# Side-chain swaps in an antibody against a histidine kinase

An arginine near the start of a helix was the landmark of this site, met in the starting model by both acidic and aromatic side chains of an antibody Fv. It belonged to the target, a histidine kinase from Methylobacteriaceae, of which this sequence may be a single domain. Every structure and binding effect described here was computed, and none was measured.

Target: MVSAPPIYVVDDDPAVLHSTRFLFESEGHRVETFASGFELLSAFPGPCPLCVLLDHVMPGMDGLEVCQRLRDIDARVPVILITGHPNPRIRTRAREAGVPLIDKPLAFEALVDYLAAGHTAPAFRGST

Starting antibody: VH: QITLKESGPTLVKPTQTLTLTCTFSGFSDEFFDEEDSWIRQPPGKALEWLASIELFNSKEYNPSLKSRLTVTKDTSKNQVVLTMTNMDPVDTATYYCARVEPPGSIYWGQGTLVTVSS VL: DIQMTQSPSSLSTSVGDRVTITCRASQDIDGDLAWYQQKPGKAPKLLIYDNNKLQSGVASRFSGSGSGTDFTFTISSLQPEDVATYFCQQDFDYPITFGQGTKLEIK

In silico complex, binder last:
């Protein structure tokens, strides 16, 4: 019981990485942060995190593309897609890809409670 | 298969607040990513989307009605509740709840006609 | 707001005929369009999503096509049970908006 798996947080905005880390660390989680999808993917293959909190809107590679590439490497990795700009298009695309989507500022406290209750984000499932 | 049912008053006076409840049954805890919506249809007119609520209480409202609408979700009761303030005769419509489940299945309630008149 | 303009408003035709209904969006919606069937006193039923994808359990005589701002819904061979009102819906951006409907009748 030396270490629980960390939460991986992926966002190109350093302020978001900082605030999200503080939220989850204040609840007793280990957190590792990544500034891009490329940085995240370079950590794999590797130890499986508790979950990946993955921003969708990022330069170069958006969150759904990161999910697809990560699924090709390790389908066991739990991913939750995050957006600060929700629209019905991204909700539909995430649903079709089998990746949960949450809205950035309103949902993080609820996500903390969800994880504290022993729930985990599901591994990549659904459409292949 | 999930079943949805709208409940609440069928007659409301102008200026009153309408509260409608959508109750889900046949629901499985295996689903984790669903979107619940309220949509209304005035007699003989197009559907109008009112509000949506998703996992972790993420909410979206029709901007033309946002000041009058509140949507909430109680997963312990399998219910989604719509509140609409300051009702007017033009708000007379059939009110539907709907749920979208992964990968994209949609389920509708039967609808409830709400009449607003003095 | 994205307006969805549907035509014709009503259509009367014969069993076995090909039916075509059009829907025009006030801006490019990148194929984020659905088609619904609604019978009197019933909730809408989804037929087509993502412009051209058939919902599970829906008969293959229903199809969708188009792109950008102009979309077409087709019934290849009209059946008696297809008497209904048909709507398009965009889910490209909030607010979610619907066409005003096309009432389909059989002569």
């Amino acid at each position: 019981m030396v270490s629980a798996p960390p939460i991986y947080v992926v966002d190109d905005d350093p302020a978001v990485l900082h605030s999200t880390r503080f939220l989850f660390e204040s609840e007793g989680h280990r957190v590792e942060t990544f500034a891009s999808g490329f940085e995240l993917l370079s950590a794999f293959p590797g130890p499986c995190p508790l979950c990946v909190l993955l921003d969708h809107v990022m330069p170069g590679m958006d969150g759904l593309e990161v999910c697809q590439r990560l699924r090709d490497i390790d389908a066991r990795v739990p991913v939750i897609l995050i957006t600060g700009h929700p629209n019905p298009r991204i909700r539909t695309r995430a649903r079709e890809a089998g990746v949960p989507l949450i809205d950035k500022p309103l949902a993080f406290e609820a996500l903390v409670d969800y994880l504290a209750a022993g729930h985990t984000a599901p591994a990549f499932r659904g459409s292949t | 298969q999930i079943t949805l049912k709208e409940s609440g008053p069928t007659l409301v006076k102008p200026t009153q607040t309408l509260t409608l409840t959508c109750t889900f049954s046949g629901f499985s805890d295996e689903f984790f990513d669903e979107e619940d919506s309220w949509i209304r249809q005035p007699p003989g007119k197009a559907l109008e989307w009112l509000a949506s609520i998703e996992l972790f209480n993420s909410k979206e409202y029709n901007p033309s009605l946002k000041s009058r609408l509140t949507v909430t979700k109680d997963t312990s009761k399998n219910q989604v509740v719509l509140t609409m303030t300051n009702m007017d005769p033009v708000d007379t419509a059939t009110y539907y709840c709907a749920r979208v489940e992964p990968p994209g299945s949609i389920y509708w309630g039967q609808g409830t006609l709400v009449t607003v008149s003095s | 707001d994205i307006q969805m303009t549907q035509s014709p408003s009503s259509l009367s035709t014969s069993v076995g005929d090909r039916v075509t209904i059009t829907c025009r969006a006030s801006q490019d919606i990148d194929g984020d369009l659905a088609w619904y069937q609604q019978k009197p006193g019933k909730a809408p039923k989804l037929l087509i999503y993502d412009n051209n994808k058939l919902q599970s359990g829906v008969a293959s005589r229903f199809s969708g096509s188009g792109s950008g701002t102009d979309f077409t819904f087709t019934i290849s061979s009209l059946q008696p049970e297809d008497v209904a009102t048909y709507f398009c819906q965009q889910d490209f951006d909030y607010p979610i908006t619907f066409g005003q409907g096309t009432k389909l009748e059989i002569k």

HC and LC mark the antibody's heavy and light chains, each numbered sequentially rather than by an antibody scheme; residues without a chain label are the target's. The landmark, R89, faced the LC, while R91, R95 and a hydrophobic patch around P100 and I102 mainly faced the HC. Each variant was made from the parent, meaning the best design up to that point.

## Variant 1: HC E35Y

HC E35, in CDR-H1, formed a salt bridge with R95. Once tyrosine took its place, the antibody was predicted to bind far more loosely, and the parent was kept. The variant could not be placed reliably on the target, so its contacts were unknown. Losing the charge and fitting in a bulky ring may both have been costly.

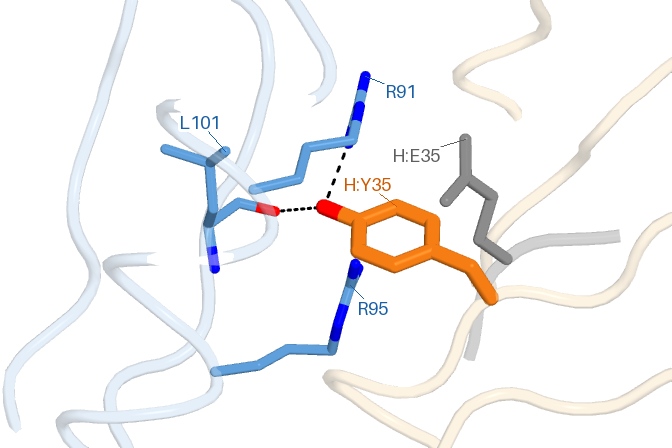
HC E35Y near R91, R95 and L101, with the old side chain in gray, the new one in orange and target residues in blue. In every panel, a dashed line is a polar contact in that particular model; only those that persist from model to model count as bonds in the text.

## Variant 2: HC E101Q

HC E101, in CDR-H3, only grazed R95. With the parent as the baseline, the swap to glutamine left predicted affinity about level, and it was not kept. Glutamine grazed R95 too, while HC F32 gained contact with Y114 and LC D32 paired with R93. A charge so loosely engaged probably contributed little.

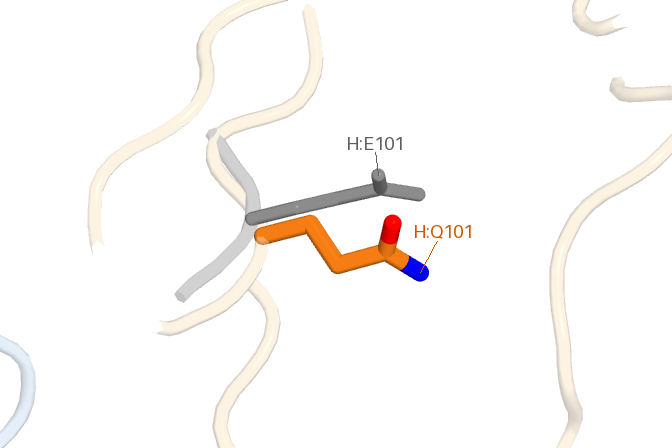
HC E101Q, with no target residue near enough to be drawn.

## Variant 3: HC E60Y

HC E60, in CDR-H2, lay close to the like charge of D103. In the computational screen, tyrosine here was predicted to weaken binding, so the parent stayed. No dependable pose emerged to explain why. Removing a repulsion should help in principle, which suggests that the large ring brought a problem of its own.

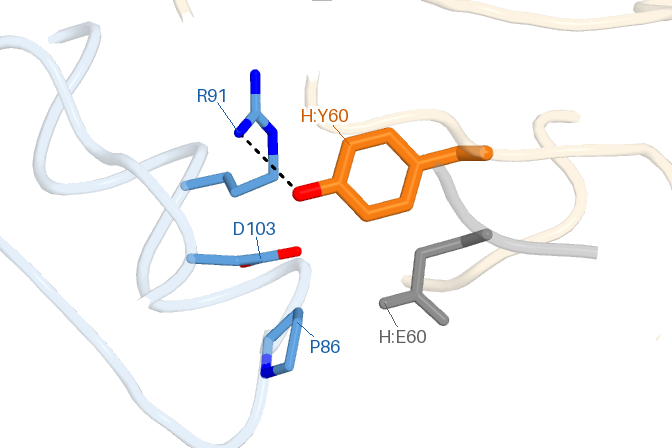
HC E60Y beside target residues P86, R91 and D103.

## Variant 4: LC D91L

LC D91, in CDR-L3, rested against P88, hydrogen-bonded to T92 and shared a backbone-to-backbone hydrogen bond with R89. With leucine in its place, the variant outperformed the parent in predicted binding and became the new parent.

Of those contacts, only the backbone bond survived. HC E54 also stopped packing against R91, as did LC D30 against R89, so the contacts did not explain the gain. One possibility is that burying an aspartate, which means stripping water from its charge, had cost more than the bond to T92 repaid.

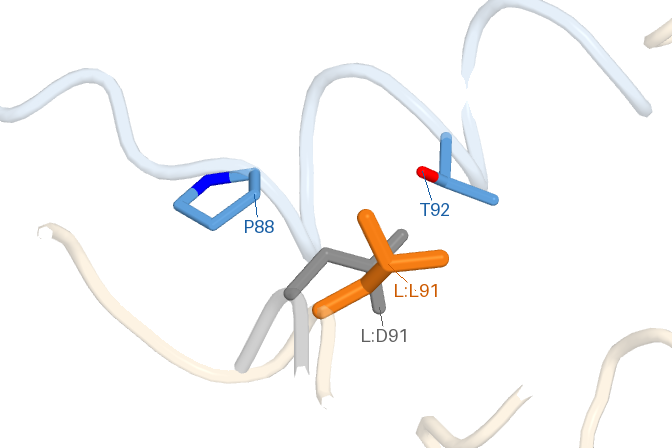
LC D91L beside target residues P88 and T92.

## Variant 5: HC F32I

In the new parent, HC F32 of CDR-H1 lay against I80, P100, I102, Y114 and P122. When it became isoleucine, modelled recognition of the target continued much as before, and the swap was set aside. Isoleucine retained only P100, hinting that hydrophobic contact there mattered more than the ring's wider reach.

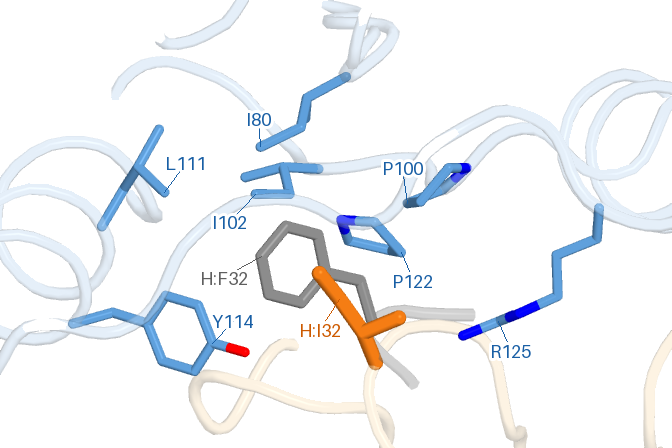
HC F32I among target residues including I80, P100, I102, Y114 and P122.

## Variant 6: HC D33Q/E35Q/V100W

In CDR-H1, HC D33 leaned on P100 and HC E35 paired with R95, which HC V100 of CDR-H3 also touched. As a result of the three swaps, predicted affinity decreased, and the parent was retained.

Both glutamines made only glancing contact, and the salt bridge was gone. Tryptophan still lay against R95, while HC F32 gained packing with A121 and HC E54 with R91. The lost bridge was a plausible cause, in keeping with variant 1, but the swaps' effects could not be separated.

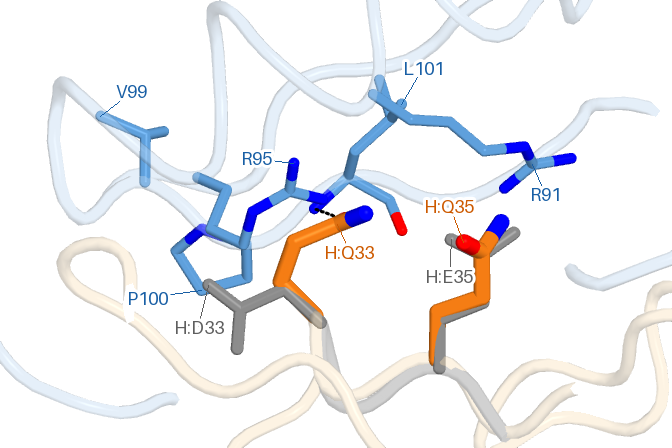
HC D33Q/E35Q with target residues R91, R95, V99, P100 and L101.

## Variant 7: HC D29E and LC Y49S/D93G

HC D29, in CDR-H1, had no lasting contact with the target. Framework residue LC Y49 brushed E96, and LC D93 of CDR-L3 brushed N87 and P88. Once all three were swapped, the antibody was expected to bind about as before, and none was carried forward. Only the glycine reached the target, faintly, at P88. These positions seemed peripheral.

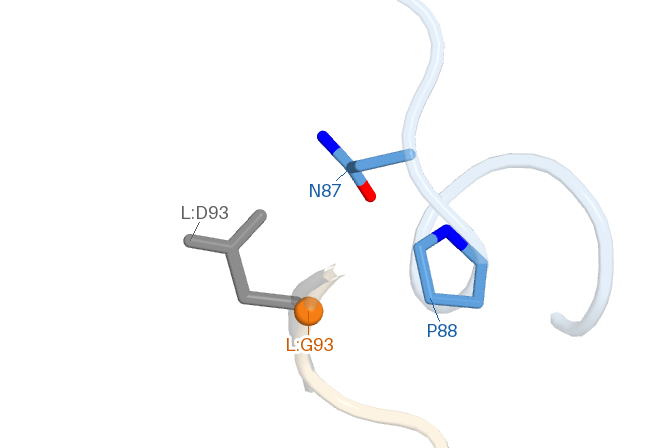
LC D93G beside target residues N87 and P88.

## Variant 8: HC S58G

HC S58, in CDR-H2, hydrogen-bonded to R91 and D103. Relative to the parent, glycine kept computed affinity near baseline, and serine stayed. The hydrogen bonds disappeared, leaving a faint touch on D103, and HC D33 no longer pressed against P100. Perhaps the bonds were worth little more than those the same groups could make with water.

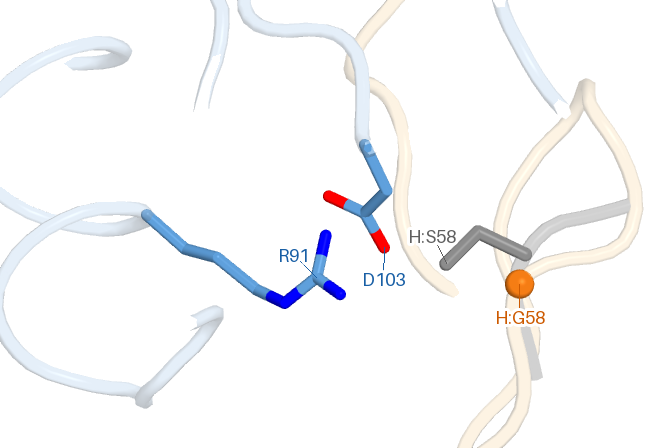
HC S58G beside target residues R91 and D103.

## Variant 9: HC D33N/E60D and LC I96V

HC D33 rested on P100. HC E60, still close to D103, formed a salt bridge with R91 in this parent, and LC I96 of CDR-L3 touched P88. In the screen, the three swaps together were predicted to strengthen binding, and all passed into the new parent.

HC N33 hydrogen-bonded to the backbone of V99 and L101, bonded to R95 through its own backbone, and packed against R95 and P100. Asparagine's amide can donate hydrogen bonds to backbone carbonyls, which a charged aspartate cannot. The shorter HC D60 held R91 without crowding D103, LC V96 stayed on P88, and HC E54 regained its packing with R91. Both the backbone bonds and the eased repulsion may have helped, though no swap was tested alone.

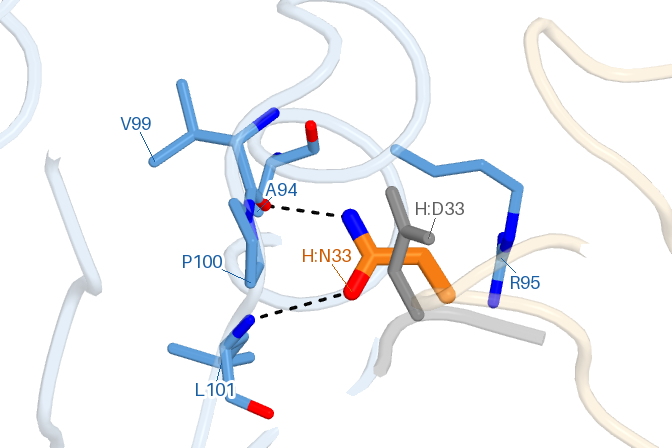
HC D33N with target residues A94, R95, V99, P100 and L101.

## Variant 10: HC F32A/S58H/P103Q

HC F32 lay against P100 and P122, HC S58 bonded to D103, and HC P103 of CDR-H3 skimmed R95 and E96. When these swaps went ahead, the parent remained by far the better predicted binder and was kept.

Histidine bonded to R91 and D103, and HC L55 reached P100, but alanine merely grazed R125 and glutamine made no stable contact. HC N33 lost its packing with R95 and its bond to L101, and HC F56 lost A110. Removing the ring may have loosened its neighbours, although replacing a rigid proline or adding histidine could also have contributed.

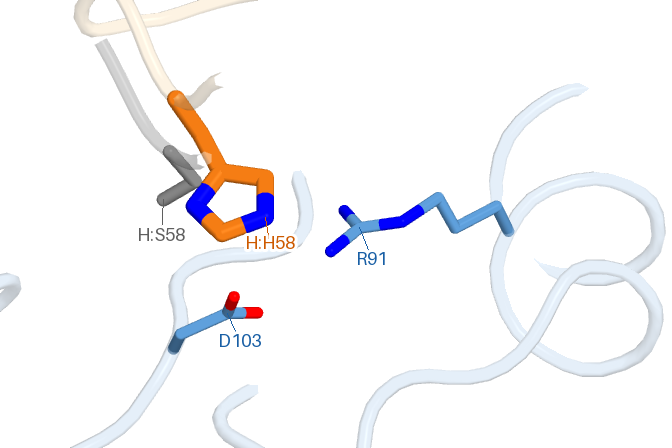
HC S58H beside target residues R91 and D103.

## Variant 11: HC E54W

HC E54, in CDR-H2, lay along R91 and formed a salt bridge with it. With tryptophan there, predicted recognition was essentially unaltered, so the parent stood. The ring still packed against R91, but the bridge was lost, as was the backbone bond from HC N33 to R95. Aromatic rings interact well with arginine, which may have offset those losses.

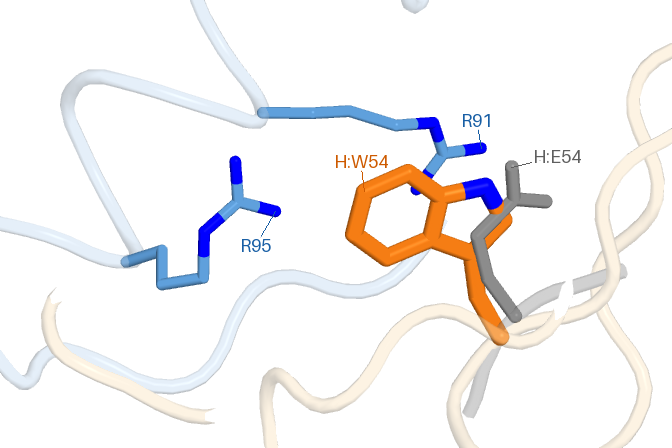
HC E54W beside target residues R91 and R95.

## Variant 12: HC F32V

The ring of HC F32 rested on P100 and P122. As a result of the swap to valine, computed affinity fell, and phenylalanine was retained. Valine made no lasting contact with the target. Isoleucine, just one carbon larger, had reached P100 and been tolerated in an earlier parent, so this position appeared to need a hydrophobic side chain long enough to span the gap.

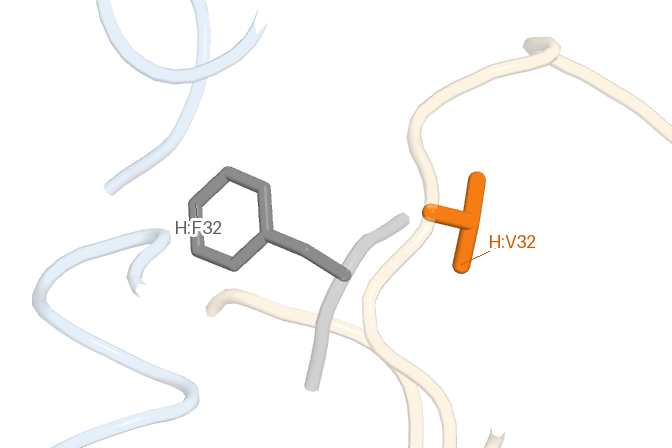
HC F32V, with the old binder overlaid on the new pose and no target residue near enough to be drawn.

## Variant 13: HC D60Q

HC D60 formed a salt bridge with R91. Once glutamine replaced it, the antibody was predicted to bind much as before, and aspartate stayed. Glutamine only skirted P86, R91 and D103, while HC F32 picked up I102. The bridge seemed dispensable, perhaps because an acid here was both drawn to R91 and pushed away by D103.

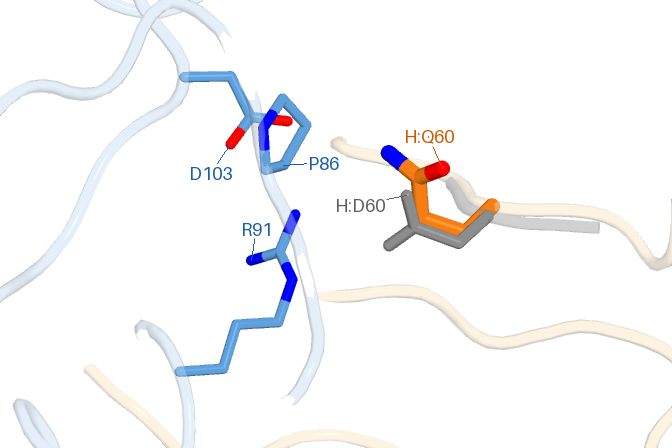
HC D60Q beside target residues P86, R91 and D103.

## Variant 14: HC P102R and LC D32R/F92H

HC P102, in CDR-H3, pressed against R95. LC D32 of CDR-L1 and LC F92 of CDR-L3 both lay against R89, the aspartate also forming a salt bridge. Compared with the parent, the combined swaps lowered predicted affinity and were dropped.

Histidine packed against R89 and hydrogen-bonded to it, and HC P103 settled against R95 and E96, but both new arginines hardly engaged the target. R89 lost its bridges to LC D30 and LC D32 and its backbone bond to LC L91, and LC V96 left P88. Adding positive charge opposite an arginine-rich helix was the likely fault, though no single swap could be blamed.

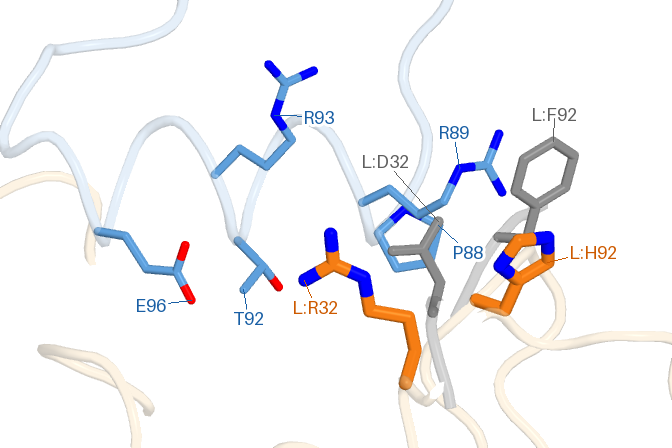
LC D32R/F92H with target residues P88, R89, T92, R93 and E96.

## Variant 15: HC D29E

In this parent, HC D29 lightly touched R125. The screen predicted that glutamate would leave binding about unchanged, and it was not adopted. The longer acid found no steady partner, while HC E54 and HC D60 came near the like charge of D103. As in variant 7, the position seemed to matter little.

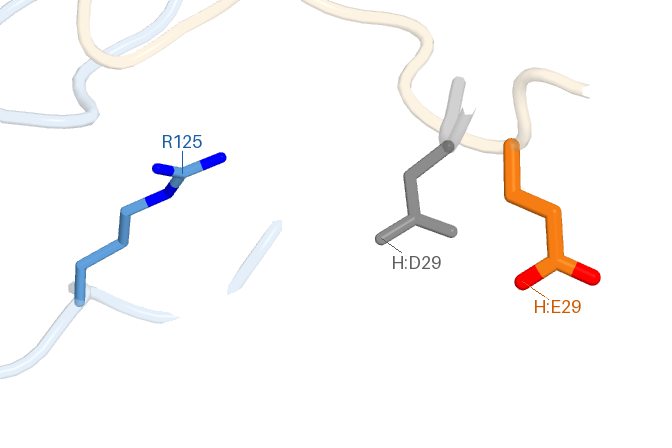
HC D29E near target residue R125.

## Variant 16: HC E54H

HC E54 met R91 through both packing and a salt bridge. With histidine substituted, the variant surpassed the parent as a predicted binder and replaced it. Histidine kept the packing and exchanged the bridge for a hydrogen bond. Its compact, polar ring may have suited R91 while removing negative charge from the neighbourhood of D103. Tryptophan had also removed that charge, but made no such bond and only broke even.

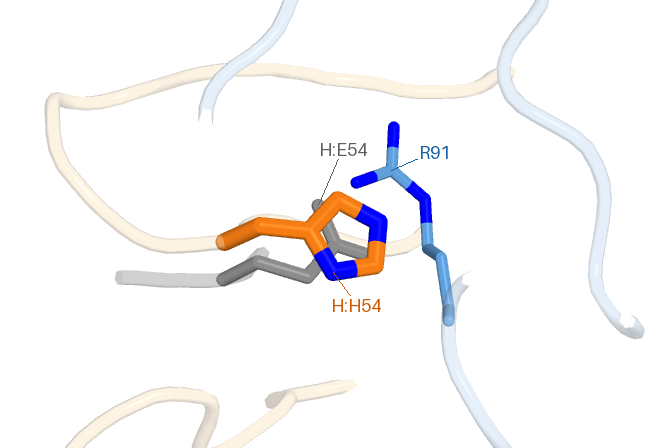
HC E54H beside target residue R91.

## Variant 17: HC L55W/V100T/G104M

HC L55, in CDR-H2, lay against I102. In CDR-H3, HC V100 rested on R95 and HC G104 just reached it. When all three were swapped, modelled recognition continued about unaltered, and the parent was kept.

Tryptophan spread over P100, L101 and I102, threonine stayed on R95, and methionine met E96, while HC F56 lost A107. The added contact brought no evident benefit, though opposing effects could have cancelled.

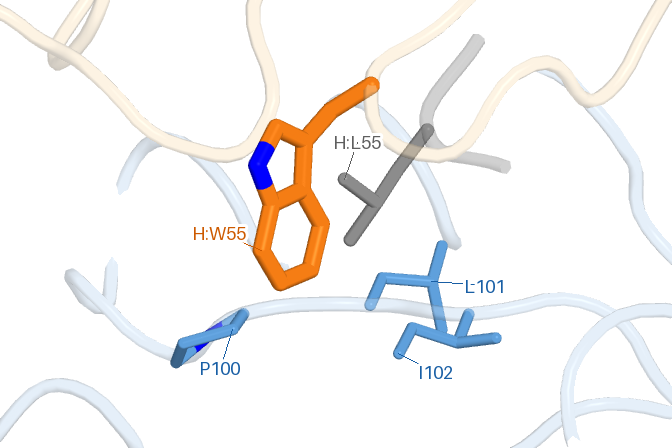
HC L55W with target residues P100, L101 and I102.

## The resulting design

The best design was variant 16, which carried HC D33N/E54H/E60D and LC D91L/I96V. It was predicted to bind far better than the starting antibody, and its interface was modelled with confidence.

Final antibody: VH: QITLKESGPTLVKPTQTLTLTCTFSGFSDEFFNEEDSWIRQPPGKALEWLASIHLFNSKDYNPSLKSRLTVTKDTSKNQVVLTMTNMDPVDTATYYCARVEPPGSIYWGQGTLVTVSS VL: DIQMTQSPSSLSTSVGDRVTITCRASQDIDGDLAWYQQKPGKAPKLLIYDNNKLQSGVASRFSGSGSGTDFTFTISSLQPEDVATYFCQQLFDYPVTFGQGTKLEIK

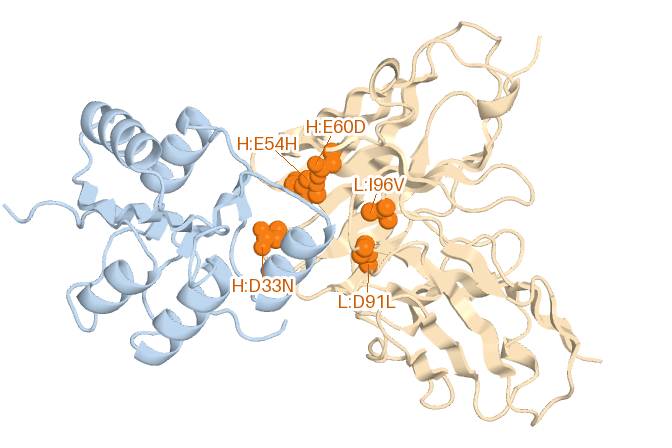
The whole final complex, with the target in pale blue, the binder in pale orange and side chains that differ from the start as orange spheres.

## What this target wanted from a binder

The predictions favored acidic and ring-bearing partners for the target's arginines. LC D30, LC D32 and LC F92 surrounded R89, while HC E35 paired with R95, supported by HC V100 and HC P102. At R91, a hydrogen-bonding histidine at HC 54 did better than glutamate or tryptophan, and HC 60 accepted aspartate or glutamine. Nearby, leucine was preferred to aspartate at LC 91.

On the hydrophobic patch, the models favored phenylalanine or isoleucine at HC 32, reaching P100. Asparagine at HC 33 bonded to the adjacent target backbone, though it arrived with other swaps. HC F56, against I102, L111 and Y114, and LC Y94, against P88 and R91, also looked important but were never varied.

The predictions argued against tyrosine at HC 35 or HC 60 and a short side chain at HC 32. Less directly, from combined swaps, they argued against neutralizing HC E35 or placing arginines opposite R89 and R95.